Nanobody edits against a bacterial signal peptide prediction protein

Target, a bacterial protein annotated "Signal peptide prediction" (possibly one domain of it): MSKLIPLSRRILAYIWASPYTLLGVTIGLLLGGQFRWFEGVIEIHSRRIANLLEGLWVPAMALTLGHVVFGHDGDALEMTRVHERVHVRQYERWGPAFVPAYLIYWWLLQRRGQDGYRENPFEIEAYEADTPQWH
Starting nanobody, 120 residues: QVQLQESGGGLVQAGGSLRLSCAASGSIPYIVDTGWYRQAPGKQRELLASITSSGSTDYADSVKDRFTISRDNAKNTVYLQINSLKPEDTAVYYCNSGIFDPYYIYGDYWGQGTQVTVSS

Co-folded model of the target and the binder:
């Protein structure tokens, strides 16, 4: 039965990404987040989290750390859900190396005079999976 | 692709009121903060009122008794109610918003402005 294989693979994915997931949960607790478990991902929002995201060097509507996604509010989490799930999958594949890899691409793109966010392969993958809807 | 459009300006007699609207168009997901500004001829653009995504407001001292800023998240619209208008309030009124575009990139956007003229 395929459920045993997906469960064991899922457990390994959580372990592989766990340093970021633990950091995300810790930040969510410290900032008084409202936690929601949805399809294997922890979505967290609060006023303090919104202030943090707005205050980043590159302001973010939502931010993924392993299996944790921070958002400005519930609407922001819903609107970005498909995009951020791609980042969750990237954390599952790259594990601890994901953030270093992302930042190395960012740095290389900036040296070429390109946009480190818009041209980043990890962000391009997420854009291609996410088709914005008119609301 | 993201556009802000002001409306609600016009000619009004002194003592009157107007409600200005600032609407985000396009498939725009999220307005973070919005400020209302005005610019009279020969003067610098001045901040009148602002509102954050959480609904926190701030006003310039010169208008805080007469102006009220509010937002309607369902319509992606921010309003400025301007009461007890004086001839010195005559100016072009602009909105400025921080908005996440369809690619979730933060940007600072201005509308084209709406003329408010207050007659004596």
């Amino acid at each position: 039965m395929s459920k045993l294989i997906p469960l064991s693979r899922r457990i390994l994915a959580y372990i592989w990404a766990s340093p970021y997931t633990l950091l995300g949960v810790t930040i969510g607790l410290l900032l008084g987040g409202q936690f929601r478990w949805f399809e294997g991902v922890i979505e967290i929002h609060s006023r303090r989290i919104a202030n943090l995201l707005e205050g980043l060097w590159v302001p973010a509507m939502a931010l993924t750390l392993g299996h944790v996604v921070f958002g400005h509010d519930g609407d922001a989490l819903e609107m970005t859900r498909v995009h951020e799930r791609v980042h969750v999958r990237q954390y599952e594949r790259w594990g601890p190396a994901f953030v270093p890899a992302y930042l190395i691409y960012w740095w290389l793109l900036q040296r070429r005079g390109q946009d480190g966010y818009r041209e980043n392969p990890f962000e391009i993958e997420a854009y291609e999976a996410d088709t914005p809807q008119w609301h | 692709q993201v556009q802000l459009q002001e409306s609600g300006g016009g000619l009004v007699q002194a003592g009157g009121s107007l409600r200005l609207s600032c609407a985000a168009s396009g498939s725009i997901p999220y307005i973070v903060d919005t400020g209302w500004y005005r610019q009279a001829p020969g003067k610098q653009r001045e901040l009148l009122a602002s509102i954050t995504s959480s609904g926190s407001t701030d006003y310039a001292d010169s208008v805080k008794d007469r102006f009220t800023i509010s937002r309607d998240n369902a319509k992606n619209t921010v309003y400025l109610q301007i009461n007890s208008l004086k001839p010195e309030d005559t100016a072009v009124y602009y909105c400025n918003s921080g908005i996440f575009d369809p690619y979730y990139i933060y940007g600072d956007y201005w509308g084209q402005g709406t003329q408010v003229t207050v007659s004596s």

The site combines helix residues (Arg47, Asn51, Glu54, Asp75, Ala76, Met79, Thr80, His83, Tyr127, Asp130) with loop residues (Pro59, Ala60, Met61, His72, Asp73, Arg118, Trp134). It is a greasy patch around Met61 and Met79, ringed by acids and two arginines. The starting binder meets it mostly through CDR3: Phe100, Tyr103, Tyr104, Ile105 and Tyr106, with Tyr30 and Val32 helping from CDR1. Every structure and every verdict on binding here comes from computation; nothing was measured. Numbering is sequential along each chain, not an antibody scheme. Each design edits the incumbent, the best design so far.

Design 1. The edits are Tyr30His in CDR1 and Tyr103Trp in CDR3. For the Tyr30His/Tyr103Trp variant, we'd expect binding to be weaker than the incumbent's, so the start stays. In the incumbent, Tyr30 lies against target Met61, His72, Asp73 and Ala76 and hydrogen-bonds to Asp73, while Tyr103 stacks on target Tyr127 and bonds to it through its own backbone. Neither new side chain settles into a position the model trusts. A plausible reason is that histidine, smaller and more polar, covers the greasy part of this patch less well; the share owed to Trp103 can't be separated.

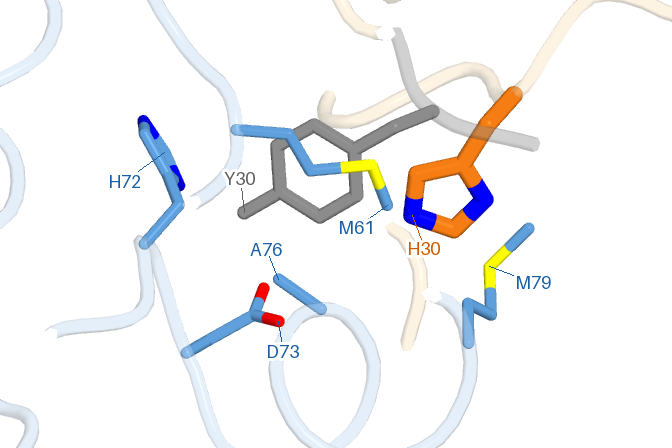
Tyr30His, with the old side chain in gray, the new one in orange and target Met61, His72, Asp73, Ala76 and Met79 in blue. Here and below, any dashes link polar atoms that lie close in one sampled model; some don't hold up in repeat predictions, and the text doesn't count them.

Design 2. The edits are Tyr104Glu and Ile105Val, neighbors in CDR3. Tyr104Glu/Ile105Val vs. the incumbent (predicted binding): advantage to the incumbent, which is kept. Tyr104 is its busiest residue, touching target Met61, Thr80, His83 and Asp130 and hydrogen-bonding to Asp130 and to the backbone of Met79. Ile105 rests on target Arg118. The replacements have no reliable placement. Glutamate would bring a negative charge towards Asp130, also negative, which may be part of the trouble. Valine is a milder change, a slightly smaller greasy side chain.

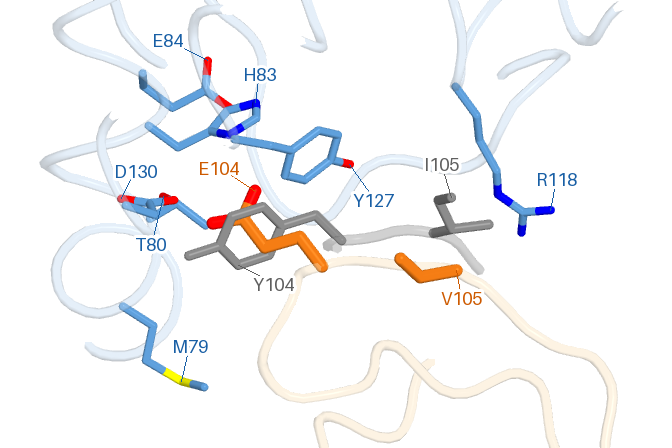
Tyr104Glu and Ile105Val, with target Met79, Thr80, His83, Glu84, Arg118, Tyr127 and Asp130.

Design 3. The edits are Asp33His in CDR1 and Tyr104Leu in CDR3. Predicted binding strength for the Asp33His/Tyr104Leu variant seems lower than for the incumbent, and the start remains in place. Asp33 has no lasting contact with the target, whereas Tyr104 has the broad set described above. Again the model can't place the new side chains with confidence. Leucine could still fill greasy space near Met61, but it has no polar group to answer Asp130, a likely weakness. Whether His33 adds to the loss is unknown.

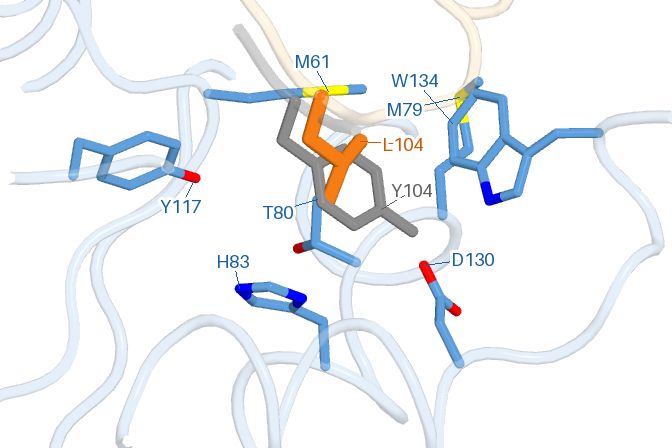
Tyr104Leu, with target Met61, Met79, Thr80, His83, Tyr117, Asp130 and Trp134.

Design 4. The edits are Ser53Asn and Ser54Asn, side by side in CDR2. For the Ser53Asn/Ser54Asn variant, we'd expect binding to be stronger than the incumbent's, and it becomes the new incumbent. Ser53 only grazes target His72, and Asn53 only grazes Asp73 next to it. Ser54 reaches nothing steadily, but Asn54 hydrogen-bonds to target Arg47. The longer, still polar side chain probably helps by reaching that arginine, though the two edits were not tested apart.

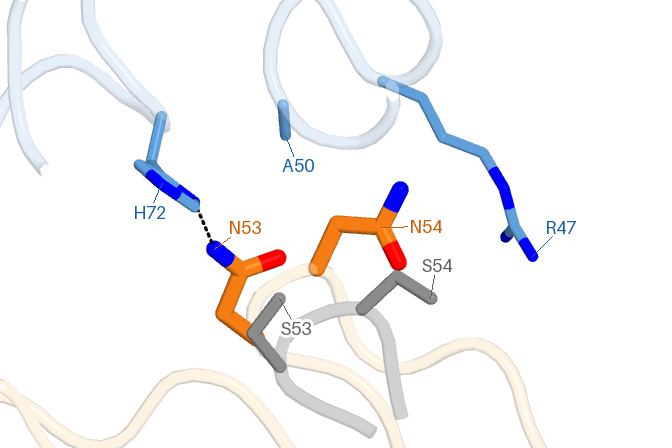
Ser53Asn and Ser54Asn, with target Arg47, Ala50 and His72.

Design 5. The edits are Thr52Trp in CDR2 and Tyr106Phe in CDR3. Thr52Trp/Tyr106Phe vs. the incumbent (predicted binding): large advantage to the incumbent, which stays. There, Thr52 has only a passing touch on target Arg47, and Tyr106 lies against Pro59. Neither new side chain has a dependable position. Phenylalanine differs from tyrosine only by the missing hydroxyl, and the known contacts don't explain so large a drop, nor say which edit causes it.

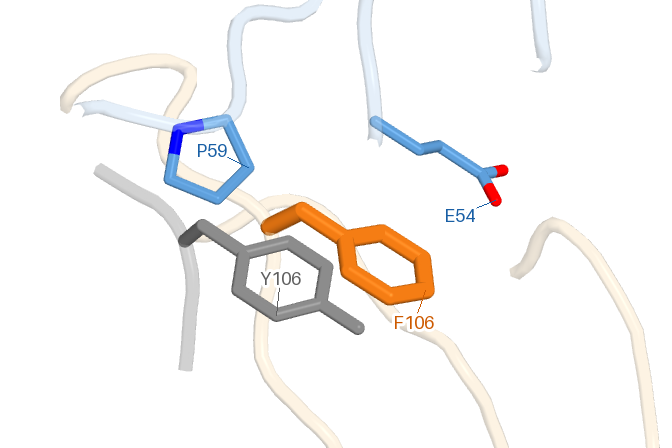
Tyr106Phe, with target Glu54 and Pro59.

Design 6. The edits are Asn54Asp and Ser56Asp, both in CDR2. Predicted binding strength for the Asn54Asp/Ser56Asp variant seems level with the incumbent's, so design 4 is kept. Asn54 and Ser56 each hydrogen-bond to target Arg47. Asp54 turns its bond into a salt bridge, but Asp56 is left with little more than a glancing touch. The gain in charge pairing at one position may simply be offset by the contact lost at the other.

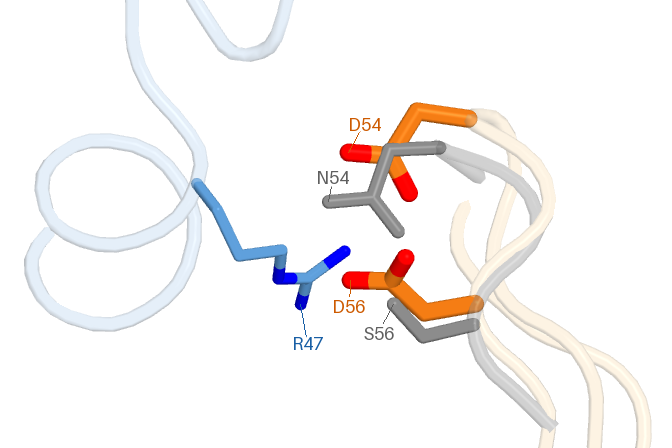
Asn54Asp and Ser56Asp, with target Arg47.

Design 7. The edits are Pro29Tyr and Asp33Arg, both in CDR1. For the Pro29Tyr/Asp33Arg variant, we'd expect binding to be much stronger than the incumbent's, and it takes over. Pro29 has no steady contact; Tyr29 lies on target Met61, Met79 and Gln133 and hydrogen-bonds to the backbone of Met79. Asp33 sits near target Glu54, like charge facing like, while Arg33 forms a salt bridge with it. Elsewhere, Asn53 gains a bond to Asp75 and Tyr106 one to Glu54, while Phe100, Tyr103 and Tyr104 each lose a contact. Reversing the charge beside Glu54 is a likely contributor, but the pair can't be divided.

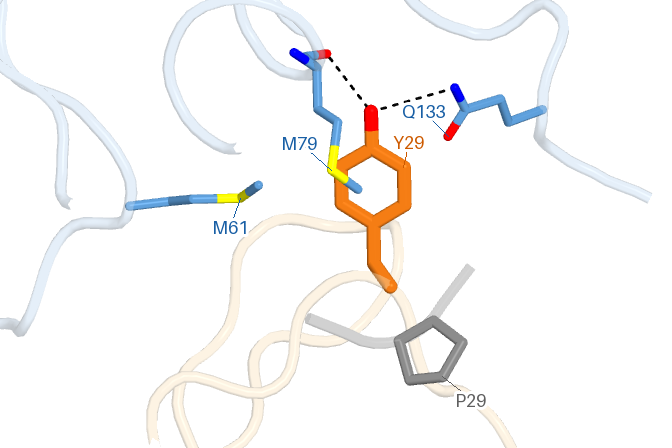
Pro29Tyr, with target Met61, Met79 and Gln133.

Design 8. The edits are Asn53Arg in CDR2 and Tyr104Lys in CDR3. Asn53Arg/Tyr104Lys vs. the incumbent (predicted binding): large advantage to the incumbent, so design 7 stays. Asn53 hydrogen-bonds to target Asp73 and Asp75; Arg53 forms a salt bridge with Asp75 alone. Tyr104 packs against Met61, Thr80 and His83 and bonds to Asp130; Lys104 keeps only the acid, as a salt bridge. Tyr30 also loses its packing on Asp73. The new charge pairs apparently don't repay the lost aromatic packing and the second aspartate.

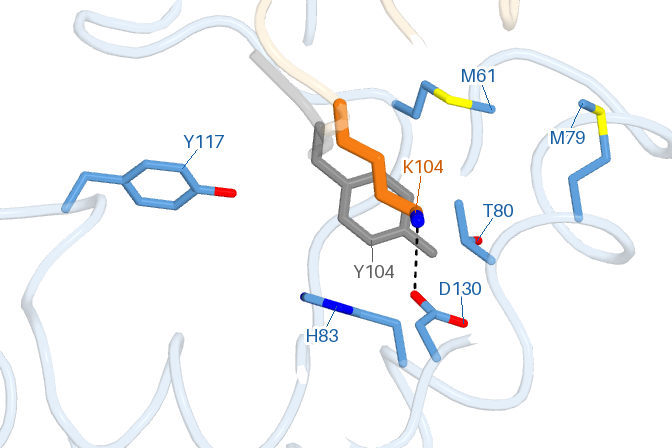
Tyr104Lys, with target Met61, Met79, Thr80, His83, Tyr117 and Asp130.

Design 9. The edits are Tyr29Ser and Arg33Asp, both in CDR1. Predicted binding strength for the Tyr29Ser/Arg33Asp variant seems far lower than for the incumbent, which is kept. Ser29 merely brushes target Met61 and Met79, and Asp33 loses the salt bridge to Glu54. Asn53 drops its bonds to Asp73 and Asp75, and Tyr106 its bond to Glu54. New contacts appear, including a salt bridge from binder Asp101 to target Arg118, without making up the difference. Serine is too small to cover the methionines, and aspartate has the wrong charge for Glu54, which probably accounts for much of the loss.

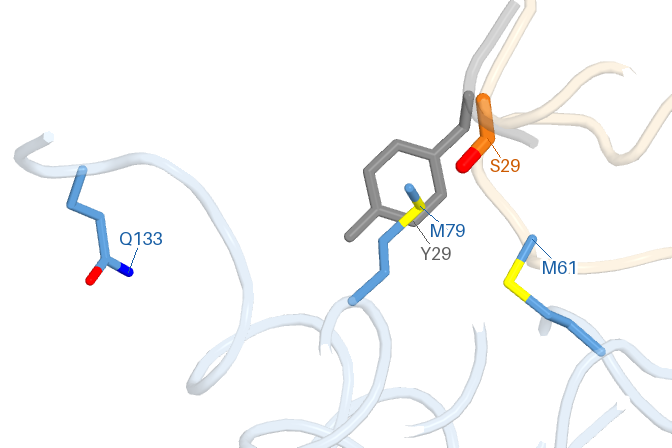
Tyr29Ser, with target Met61, Met79 and Gln133.

Design 10. The edits are Pro102Met and Tyr104His, both in CDR3. For the Pro102Met/Tyr104His variant, we'd expect binding to be far weaker than the incumbent's, so design 7 holds. Residue 102 has no steady contact before or after. His104 still packs on target Met61 and Thr80 and gains a backbone-to-backbone hydrogen bond with Met61, but it loses His83 and the bond to Asp130. Asn53 also loses its bond to Asp75. The smaller ring probably covers less of the site, though Met102 may have its own effect.

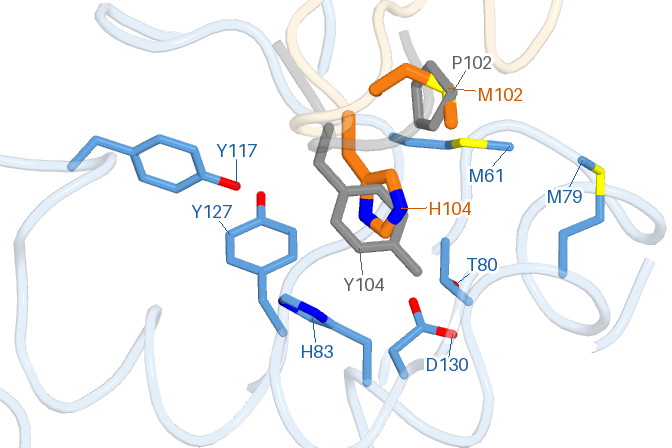
Tyr104His and Pro102Met, with target Met61, Met79, Thr80, His83, Tyr117, Tyr127 and Asp130.

Design 11. The edits are Asn53Ser in CDR2 and Tyr104Trp in CDR3. Asn53Ser/Tyr104Trp vs. the incumbent (predicted binding): large advantage to the incumbent, again design 7. Trp104 packs on more of the target than Tyr104 does, adding Tyr127 and Asp130, but without the hydrogen bond to Asp130. Ser53 keeps only a light touch on Asp73. The whole binder also shifts, and Tyr106 loses its bond to Glu54. The bulkier ring may be what forces the shift, but that is a guess.

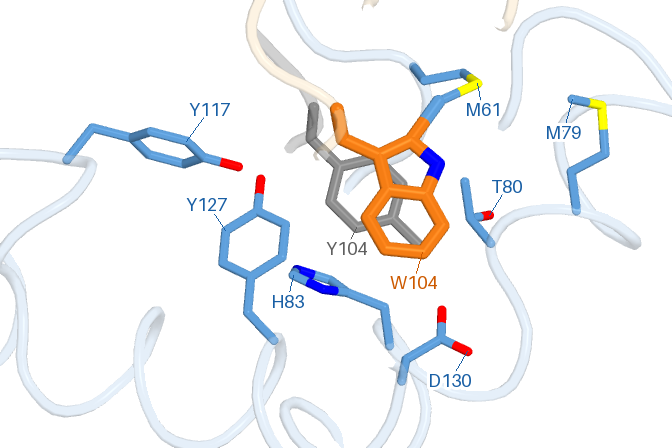
Tyr104Trp, with target Met61, Met79, Thr80, His83, Tyr117, Tyr127 and Asp130.

Design 12. The edits are Asn53Gly in CDR2 and Tyr106Thr in CDR3. Predicted binding strength for the Asn53Gly/Tyr106Thr variant seems far lower than for the incumbent, and design 7 remains. Glycine has no side chain with which to replace Asn53's bonds to target Asp73 and Asp75. Tyr106 packs on Glu54 and Pro59 and bonds to Glu54; threonine has no ring to lay on the proline. Those absences fit the loss, but the model gives neither new residue a trustworthy position.

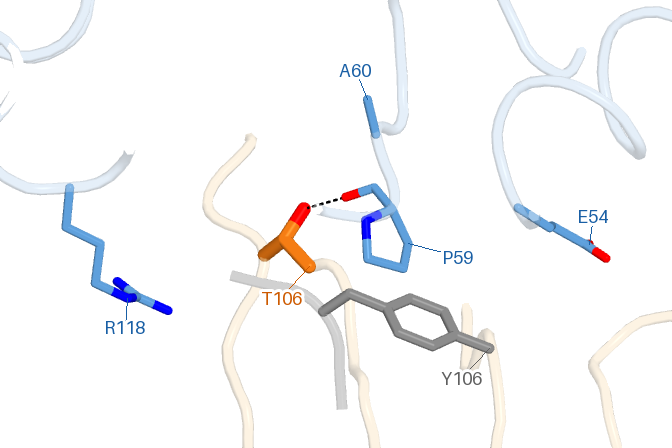
Tyr106Thr, with target Glu54, Pro59, Ala60 and Arg118.

Design 13. The edits are Thr52Trp in CDR2 and Ile105Glu in CDR3. For the Thr52Trp/Ile105Glu variant, we'd expect binding to be stronger than the incumbent's, and it becomes the incumbent. Thr52 has no steady contact, while Trp52 packs on target Arg47. Glu105 stays against Arg118, as Ile105 did, and adds a salt bridge. Asp58 now pairs with Arg47, and the backbones of Asn54 and Tyr103 bond to Asp73 and Arg118. Placing a negative charge by Arg118 likely helps, but Trp52 shares the result.

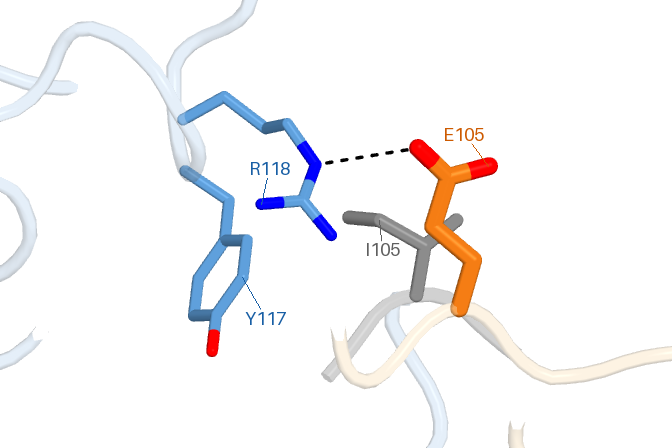
Ile105Glu, with target Tyr117 and Arg118.

Design 14. The edits are Tyr29Phe in CDR1 and Trp52Met in CDR2. Tyr29Phe/Trp52Met vs. the incumbent (predicted binding): advantage to the incumbent, design 13. Phe29 still covers target Met61 and Met79 but, without the hydroxyl, loses the bond to Met79's backbone. Met52 hardly reaches Arg47, and Ser56 loses its bond to that arginine. Lost polar contact at one end and lost aromatic cover at the other both fit the drop.

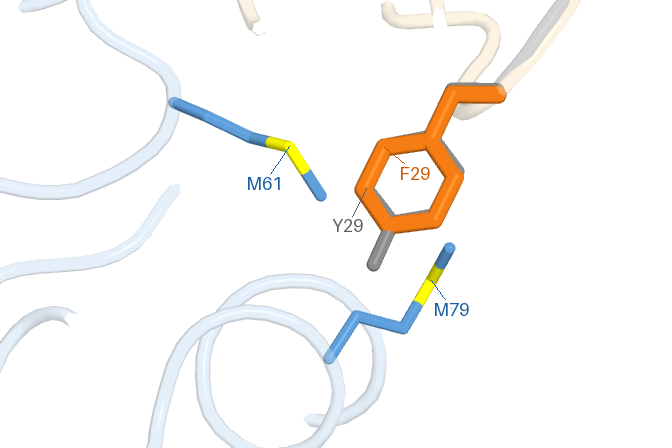
Tyr29Phe, with target Met61 and Met79.

Design 15. The edits are Asp58Tyr in CDR2 and Tyr104Arg in CDR3. Predicted binding strength for the Asp58Tyr/Tyr104Arg variant seems level with the incumbent's, so design 13 is kept. Tyr58 gives up the salt bridge to target Arg47 for a faint touch. Arg104 keeps Tyr127 and forms a salt bridge with Asp130, but leaves Met61 and His83. Glu105 also lets go of Arg118. The new charge pair may offset some of this, yet the contacts don't fully explain the tie.

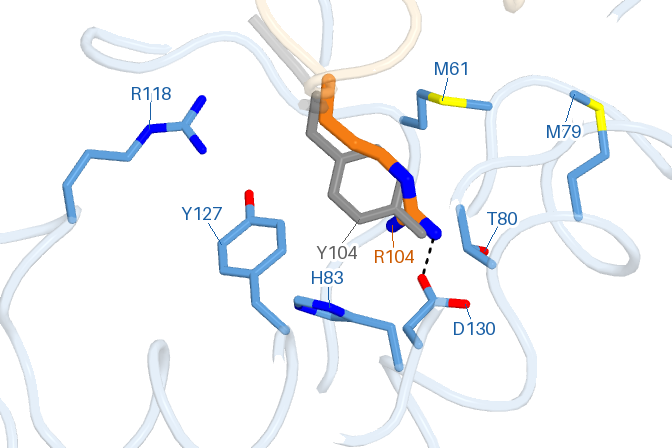
Tyr104Arg, with target Met61, Met79, Thr80, His83, Arg118, Tyr127 and Asp130.

The best design overall is design 13, with a predicted affinity far above the start's. It carries Pro29Tyr, Asp33Arg, Thr52Trp, Ser53Asn, Ser54Asn and Ile105Glu.

Final nanobody: QVQLQESGGGLVQAGGSLRLSCAASGSIYYIVRTGWYRQAPGKQRELLASIWNNGSTDYADSVKDRFTISRDNAKNTVYLQINSLKPEDTAVYYCNSGIFDPYYEYGDYWGQGTQVTVSS

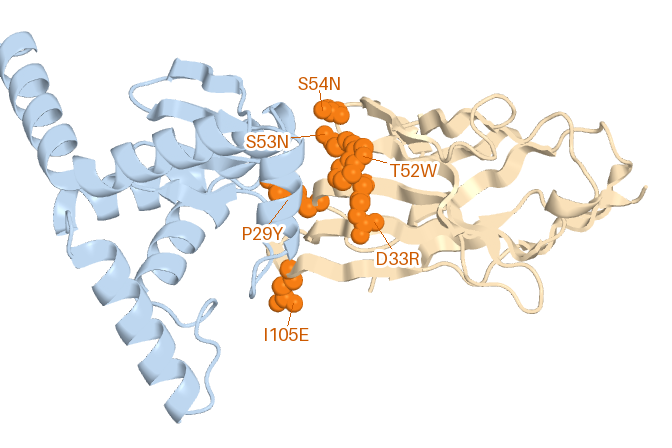
The whole final complex, with the target in pale blue, the binder in pale orange and the side chains that differ from the start as orange spheres.

What this target wants, as far as the predictions go, is aromatic cover over its greasy center and opposite charges at its rim. In CDR1, they favor tyrosine at 29, over target Met61 and Met79; serine and phenylalanine both come in weaker, each alongside another edit. Tyr30 serves the same patch and Asp73, and its one replacement, histidine, does no better. Position 33 favors arginine facing Glu54, and aspartate there is best avoided.

In CDR2, the predictions favor asparagine at 53, near Asp73 and Asp75: arginine, serine and glycine all accompany large losses, though never alone. Polar or acidic residues at 54, 56 and 58 can hold Arg47, and trading some of them costs little. Trp52 adds cover on Arg47 in the best design, but the same residue also appears in a much weaker early one, so its value may depend on its surroundings.

In CDR3, Tyr104 joins greasy contact to a bond with Asp130. Glutamate, leucine, lysine, histidine and tryptophan all sit in weaker designs, and only arginine draws level, so a positive charge alone is no guarantee. Glutamate at 105 suits Arg118. Tyr106, between Glu54 and Pro59, is best left as tyrosine, since phenylalanine and threonine both come with large losses. Phe100, on Pro59, Ala60 and Met61, is never varied, so its importance is inferred from contacts alone. Because every design pairs two edits, these preferences are leads to test one at a time.